# Designing a minibinder against a HEPN domain-containing protein

The target, from a HEPN domain-containing protein of Alphaproteobacteria: MTPQAEASLVRARRDIDEARLIASLGLHGQAARSAYYAAFHAAEALIVERTGRIAKTHRGVHATFSRVTMDGDPGDRELWRTLPDAYRYKELADYSIDPDAIVRDTAAATLIDDATRFVARVAEMLAPPPSEA

The starting binder, 68 residues long: MSEEEKEREKDVEILEEAAKKGTFSTNALKILIKKLESMIKEYSDNPSLVKRVKALFKYFKKKQREQQ

Folding the sequences together gives this model.
């Protein structure tokens, strides 16, 4: 794993921890936003490892991630939906006066759990194969 | 003690525990500082709790400056 991919995964893991803290304070819109960025940074890690490049926009990250995972394990297909599905919460947080009044605790909790699995799966894909003993 | 006062105490304890644990992203510091500002105003009828919240505010503001 390249240093740049590793740095993106470190950011993703911190985003998960921060999302859980923020949610515990009742700030469910901001927590959901942090969960989106966890998935976003994990997607960046996979993209930079596979292509050597970083996309400059959210849309570029989503498109490139979809492309680099298209021929992967079909069992991951639903998990990968986390990235575009969570993007709605980033938009809500950026353009609403009070996103924490709109986003429910259950929605934030679900998104945090999905983002946690997303980050964990990407980290697994970037780890050395266990057969290299 | 009312349910509201129990929730206030819990939020302050969560933030006190978080302050012990580590580094924070710039975005998280902004969110936490804004939350602490609102808590100072909201908890004005409880001087003991406000004192703890103000200490947390100073701590996280210092963290924010150190990361610049």
């Amino acid at each position: 794993m390249t240093p740049q991919a590793e740095a993106s995964l470190v950011r993703a893991r911190r985003d998960i921890d921060e999302a859980r803290l923020i949610a515990s304070l009742g700030l469910h819109g901001q927590a959901a936003r942090s969960a989106y960025y966890a998935a976003f940074h994990a997607a960046e890690a996979l993209i930079v490892e596979r292509t050597g490049r970083i996309a400059k926009t959210h849309r570029g990250v989503h498109a490139t991630f979809s492309r680099v995972t298209m021929d992967g394990d079909p069992g991951d297909r639903e998990l990968w939906r986390t990235l575009p599905d969570a993007y709605r919460y980033k938009e809500l947080a950026d353009y609403s006066i009070d996103p924490d009044a709109i986003v429910r605790d259950t929605a934030a909790a679900t998104l945090i759990d999905d983002a946690t699995r997303f980050v964990a799966r990407v980290a697994e894909m970037l780890a050395p194969p266990p057969s290299e003993a | 003690m009312s349910e509201e006062e129990k929730e206030r105490e819990k939020d302050v304890e969560i933030l006190e525990e978080a302050a012990k644990k580590g580094t924070f992203s710039t975005n998280a510091l902004k969110i936490l500082i804004k939350k602490l500002e609102s808590m100072i105003k909201e908890y004005s009828d409880n001087p003991s709790l406000v004192k703890r919240v103000k200490a947390l505010f100073k701590y996280f503001k210092k963290k924010q400056r150190e990361q610049q």

All structures and outcomes here are predictions from a structural model, unverified by experiment.

The site is largely helical. Target L21, I22, L25 and L27 form a hydrophobic patch, bordered by polar target residues E18, S24, Q30 and R33. The binder meets it with helices 1 and 2 and their connecting loop.

Below, residues belong to the binder unless marked as the target's. Each step starts from the best design so far, called the reference.

## Step 1: I14V, L15H, I31R, L32W

I14 rests against target S24 and L25, L15 against target L25, I31 against target I22 and Q30, and L32 against target L21. The bottom line is much poorer predicted binding.

The model cannot place this variant reliably. Polar and bulky groups probably disrupt the fit to the hydrophobic patch.

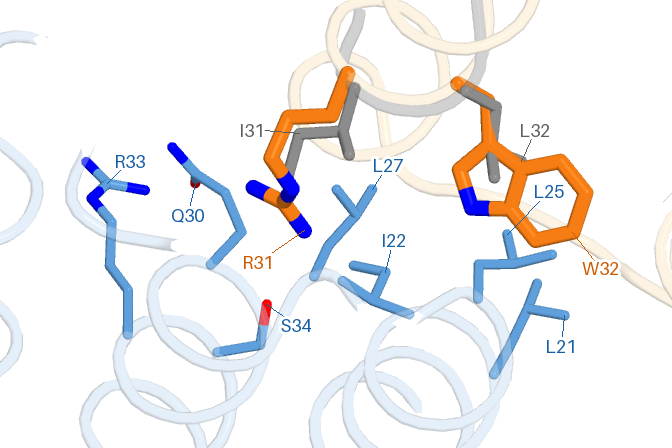
I31R and L32W overlaid on the reference pose near target L21, I22 and Q30, with old side chains gray, new ones orange and target residues blue. In every panel, a dashed line is a polar contact in that particular model; the text counts only contacts that most of the models share.

## Step 2: I14Y, L15M

Both original residues touch target L25, and I14 also meets target S24. When introduced, these substitutions are predicted to impair binding severely.

No dependable pose emerges. Both replacements are largely hydrophobic, which suggests that shape matters too.

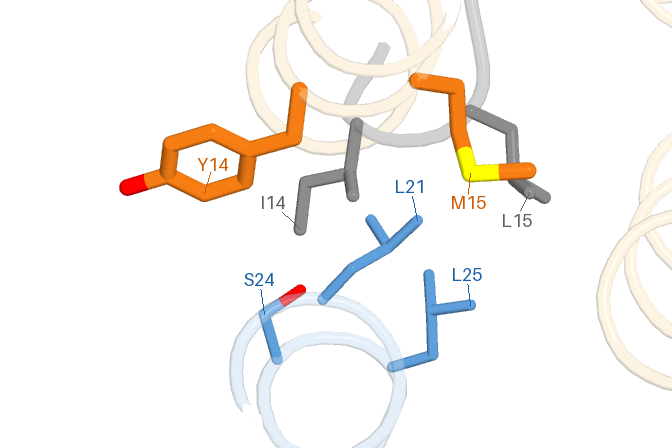
I14Y and L15M beside target L21, S24 and L25.

## Step 3: I14V, L15F, A18L, L32R

I14 and L15 cover target L25, while A18 and L32 cover target L21. Predicted affinity is heavily compromised.

The binder's placement is uncertain. Larger residues may crowd helix 1, and arginine is costly to bury against a leucine.

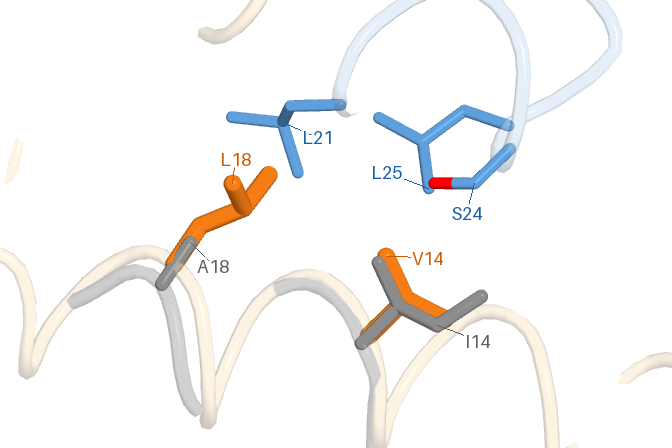
I14V and A18L overlaid on the reference pose, with target L21, S24 and L25.

## Step 4: L15R, A18G, F24A

L15 contacts target L25, A18 contacts target L21, and loop residue F24 grazes target R14, E18 and L21. With these substitutions installed, the binder is expected to prove far inferior.

The model finds no convincing complex. All three changes remove hydrophobic character, and glycine may also loosen the helix.

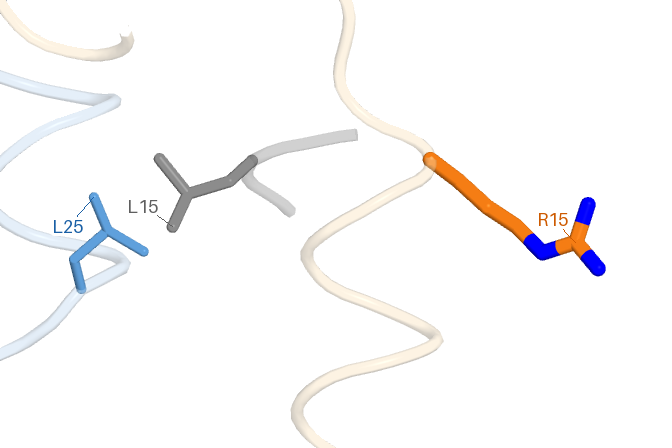
L15R overlaid on the reference pose, with target L25.

## Step 5: I14T, A28R, I31Y, L32Y

A28, on helix 2, lies against target E18, while I14, I31 and L32 line the hydrophobic patch. Modelled association is strongly disfavored relative to the reference.

Arginine could in principle pair with target E18, but no reliable pose supports this. Three larger side chains may overfill the face of helix 2.

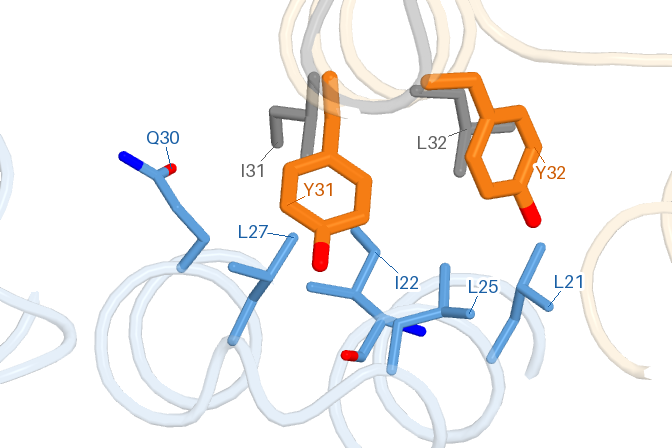
I31Y and L32Y overlaid on the reference pose, with target L21, I22 and Q30.

## Step 6: I31L, L32N

I31 touches target I22 and Q30, and L32 touches target L21. This variant is predicted to bind far more weakly than the reference.

Its contacts are unresolved. Asparagine's amide is a poor partner for leucine, though the altered branching at position 31 may also contribute.

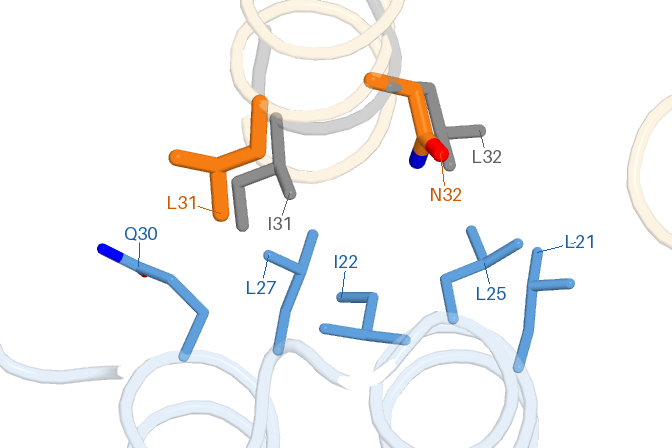
I31L and L32N overlaid on the reference pose, with target L21, I22 and Q30.

## Step 7: N27T, I31L, K35R

Along helix 2, N27 hydrogen-bonds to target R33, I31 meets target I22 and Q30, and K35 leans on target L27. The upshot is much poorer computed binding.

The model settles on no clear arrangement. Each substitution is chemically mild, so this face may be sensitive to side-chain geometry.

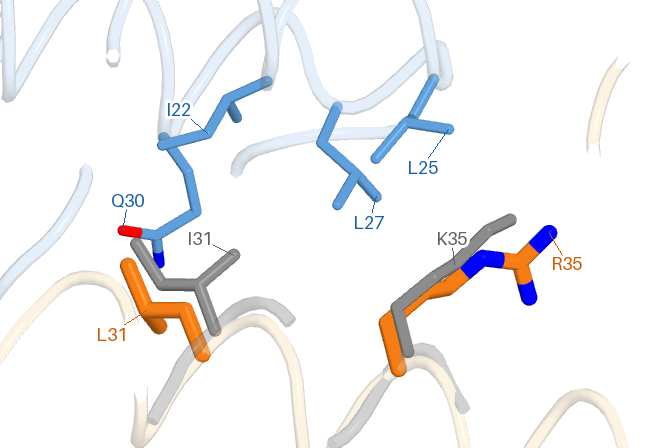
I31L and K35R overlaid on the reference pose, with target I22, L27 and Q30.

## Step 8: I14T, F24L, L32Q, K35L

I14 contacts target S24 and L25, L32 target L21, and K35 target L27, while F24 only brushes the site. Together, the substitutions greatly impair predicted binding.

Again there is no trustworthy pose. Polar threonine and glutamine plausibly weaken the hydrophobic contact.

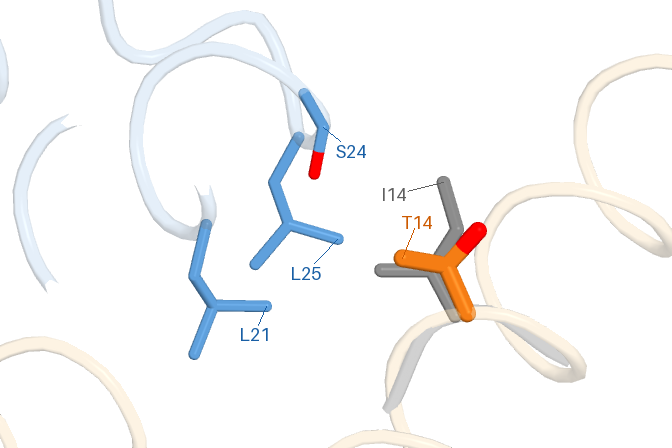
I14T overlaid on the reference pose, with target L21, S24 and L25.

## Step 9: E9L, L32I, V50L

L32 sits against target L21, whereas E9 in helix 1 and V50 in helix 3 make no lasting target contact. Predicted affinity is improved, and this variant becomes the reference.

I32 only grazes target L21, and L9 and L50 stay off the interface, so the contacts do not explain the gain. The new leucines might stabilize the binder's own helices.

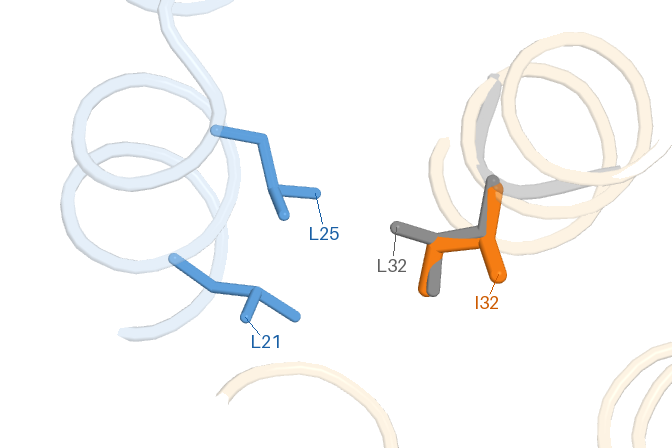
L32I beside target L21 and L25.

## Step 10: A19K, K30R

Neither A19 in helix 1 nor K30 in helix 2 consistently touches the target. With both substitutions installed, the binder is expected to prove superior, and both carry forward.

K19 gains no steady contact, and R30 lies near target R33, a normally unfavorable pairing of positive charges. The contacts leave this improvement unexplained.

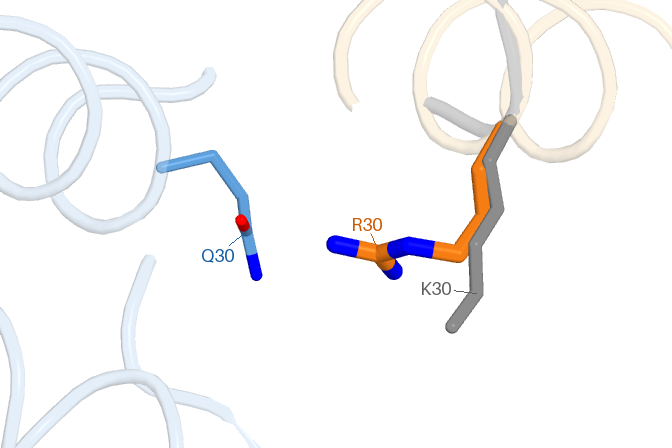
K30R beside target Q30.

## Step 11: K21N, S25W

K21 in helix 1 brushes target D17. In the loop, S25 hydrogen-bonds to target E18 through both backbone and side chain. For this variant, modelled association is strongly disfavored.

N21 makes no steady contact, and W25 lies against target R14 and E18 without those hydrogen bonds. The added packing probably fails to repay their loss.

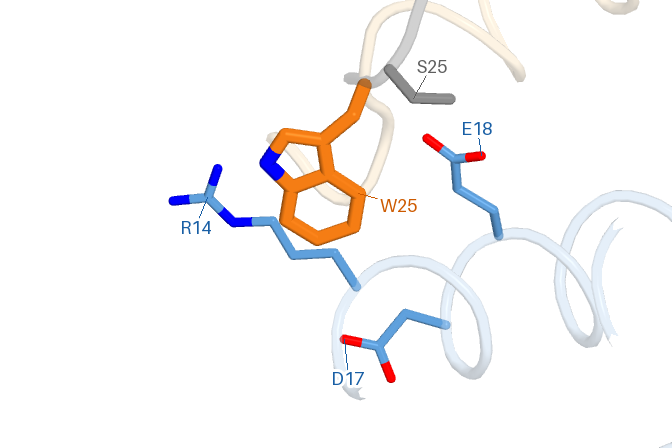
S25W beside target R14, D17 and E18.

## Step 12: D11H, A28L, I33V, R65K

D11 in helix 1 touches target L25, and A28 touches target E18. I33 in helix 2 and R65 in helix 3 are off the interface. This variant is predicted to bind more strongly and becomes the reference.

L28 now reaches target L21 and I22 as well as E18. H11 still meets target L25, whose backbone gains a hydrogen bond from K35, while V33 and K65 stay out of contact. Leucine plausibly fills space that alanine leaves open, although its contribution is not isolated.

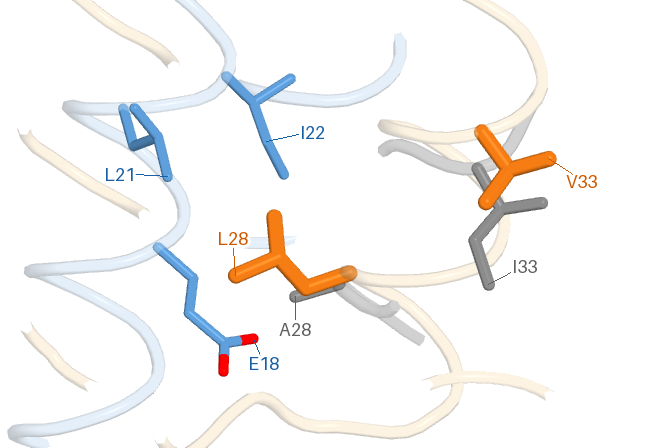
A28L and I33V, with target E18, L21 and I22.

## Step 13: A18L, S25I

A18 rests on target L21, and S25 hydrogen-bonds to target E18. The bottom line is far poorer predicted binding.

The pose is indeterminate. Isoleucine lacks serine's hydroxyl, and leucine may be too large for position 18.

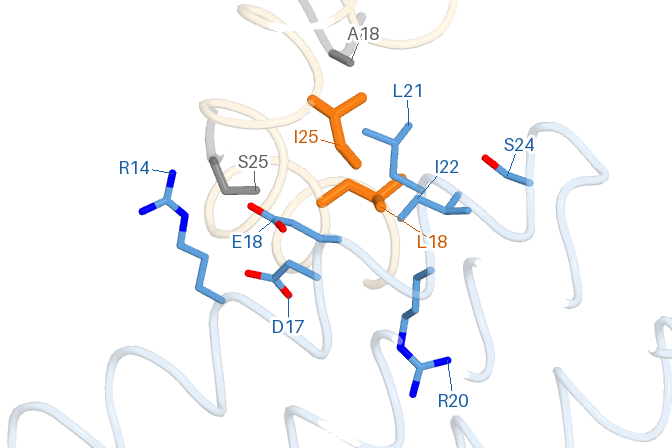
S25I and A18L overlaid on the reference pose, with target residues including E18 and L21.

## Step 14: H11W, I14A, L28E, R30Q

H11 and I14 contact target L25, L28 spans target E18, L21 and I22, and R30 now grazes target Q30. These substitutions are predicted to impair binding sharply.

The binder adopts a different pose. W11 meets target E18, I22 and Q30, A14 meets target Q30, and E28 moves to target L25, while binder Q30 has no steady partner. Repulsion between E28 and target E18, along with lost hydrophobic packing, may drive the rearrangement.

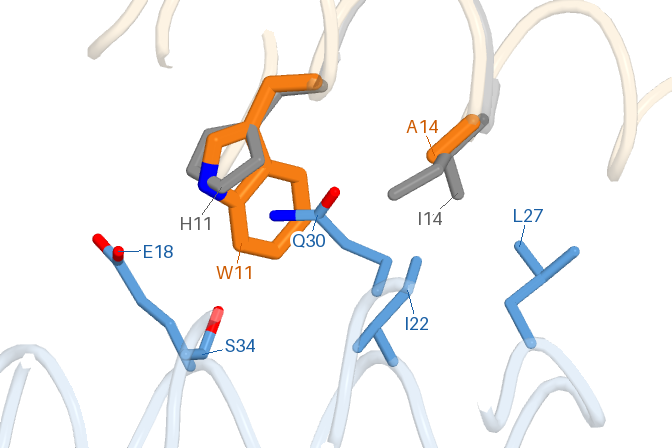
H11W and I14A near target E18, I22 and Q30, with the reference overlaid on the variant's pose.

## Step 15: L15Y, T23A, S25D, I31S

L15 touches target L25, S25 bonds to target E18, and I31 touches target I22 and Q30. Loop residue T23 has no steady partner. Computed affinity is severely compromised.

In a shifted pose, Y15 and H11 hydrogen-bond to the backbone of target L25, D25 forms a salt bridge with target R33, and S31 bonds to target Q30 and D100. However, L28 leaves target E18 and L21 for target Q30, and K35 loses its hydrogen bond. Target E18 may repel D25, and the new polar contacts apparently cannot replace the original fit.

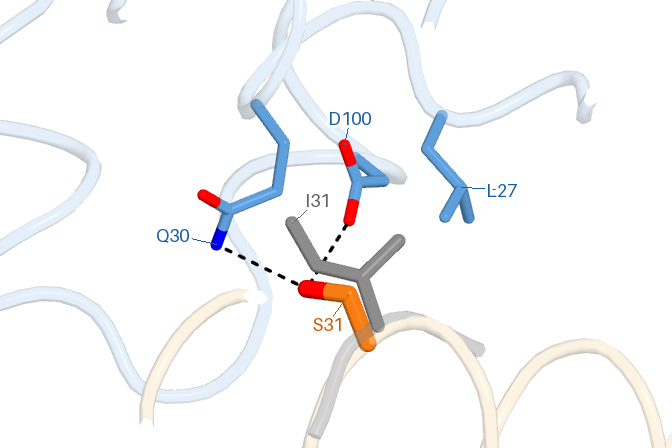
I31S near target L27, Q30 and D100, with the reference overlaid on the variant's pose.

## Step 16: A18G, S25G, I31Y

A18 meets target L21, S25 bonds to target E18, and I31 meets target I22 and Q30. This variant is predicted to bind much more weakly than the reference.

No reliable complex emerges. The glycines remove contacting side chains and probably add flexibility, while tyrosine may crowd position 31.

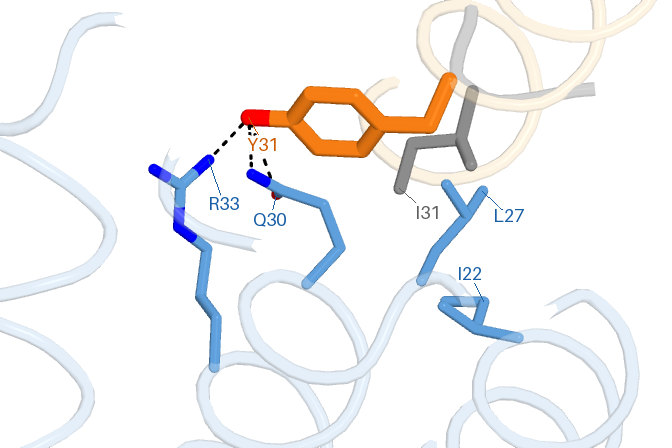
I31Y beside target I22, L27, Q30 and R33.

## The resulting design

The best design comes from step 12: MSEEEKERLKHVEILEEAKKKGTFSTNLLRIIVKKLESMIKEYSDNPSLLKRVKALFKYFKKKQKEQQ

It carries E9L, D11H, A19K, A28L, K30R, L32I, I33V, V50L and R65K. Its predicted binding is far better than the starting binder's, and its interface is modelled with confidence.

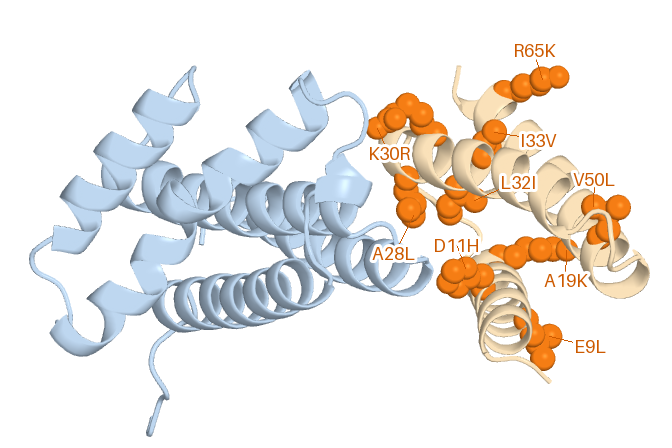
The whole final complex, with the target pale blue, the binder pale orange and side chains that differ from the start as orange spheres.

## What this target wants

Every step combines substitutions, so preferences at single positions are inferences.

The predictions favor an aliphatic face over the hydrophobic patch: I14 and L15 on target L25, a small A18 on target L21, L28 across target E18, L21 and I22, and I31 on target I22 and Q30. Position 32 accommodates leucine or isoleucine.

At the edges, they favor serine at position 25, hydrogen-bonded to target E18, and lysine at position 35, lying along target L27 and bonding to the backbone of target L25. Histidine at position 11 fits beside that same target L25.

They argue against aromatic or polar replacements at positions 14, 15, 31 and 32, glycine or leucine at 18, charge at 28, and loss of S25. The favored designs keep the hydrophobic face and its hydrogen-bonding loop while extending the packing at position 28.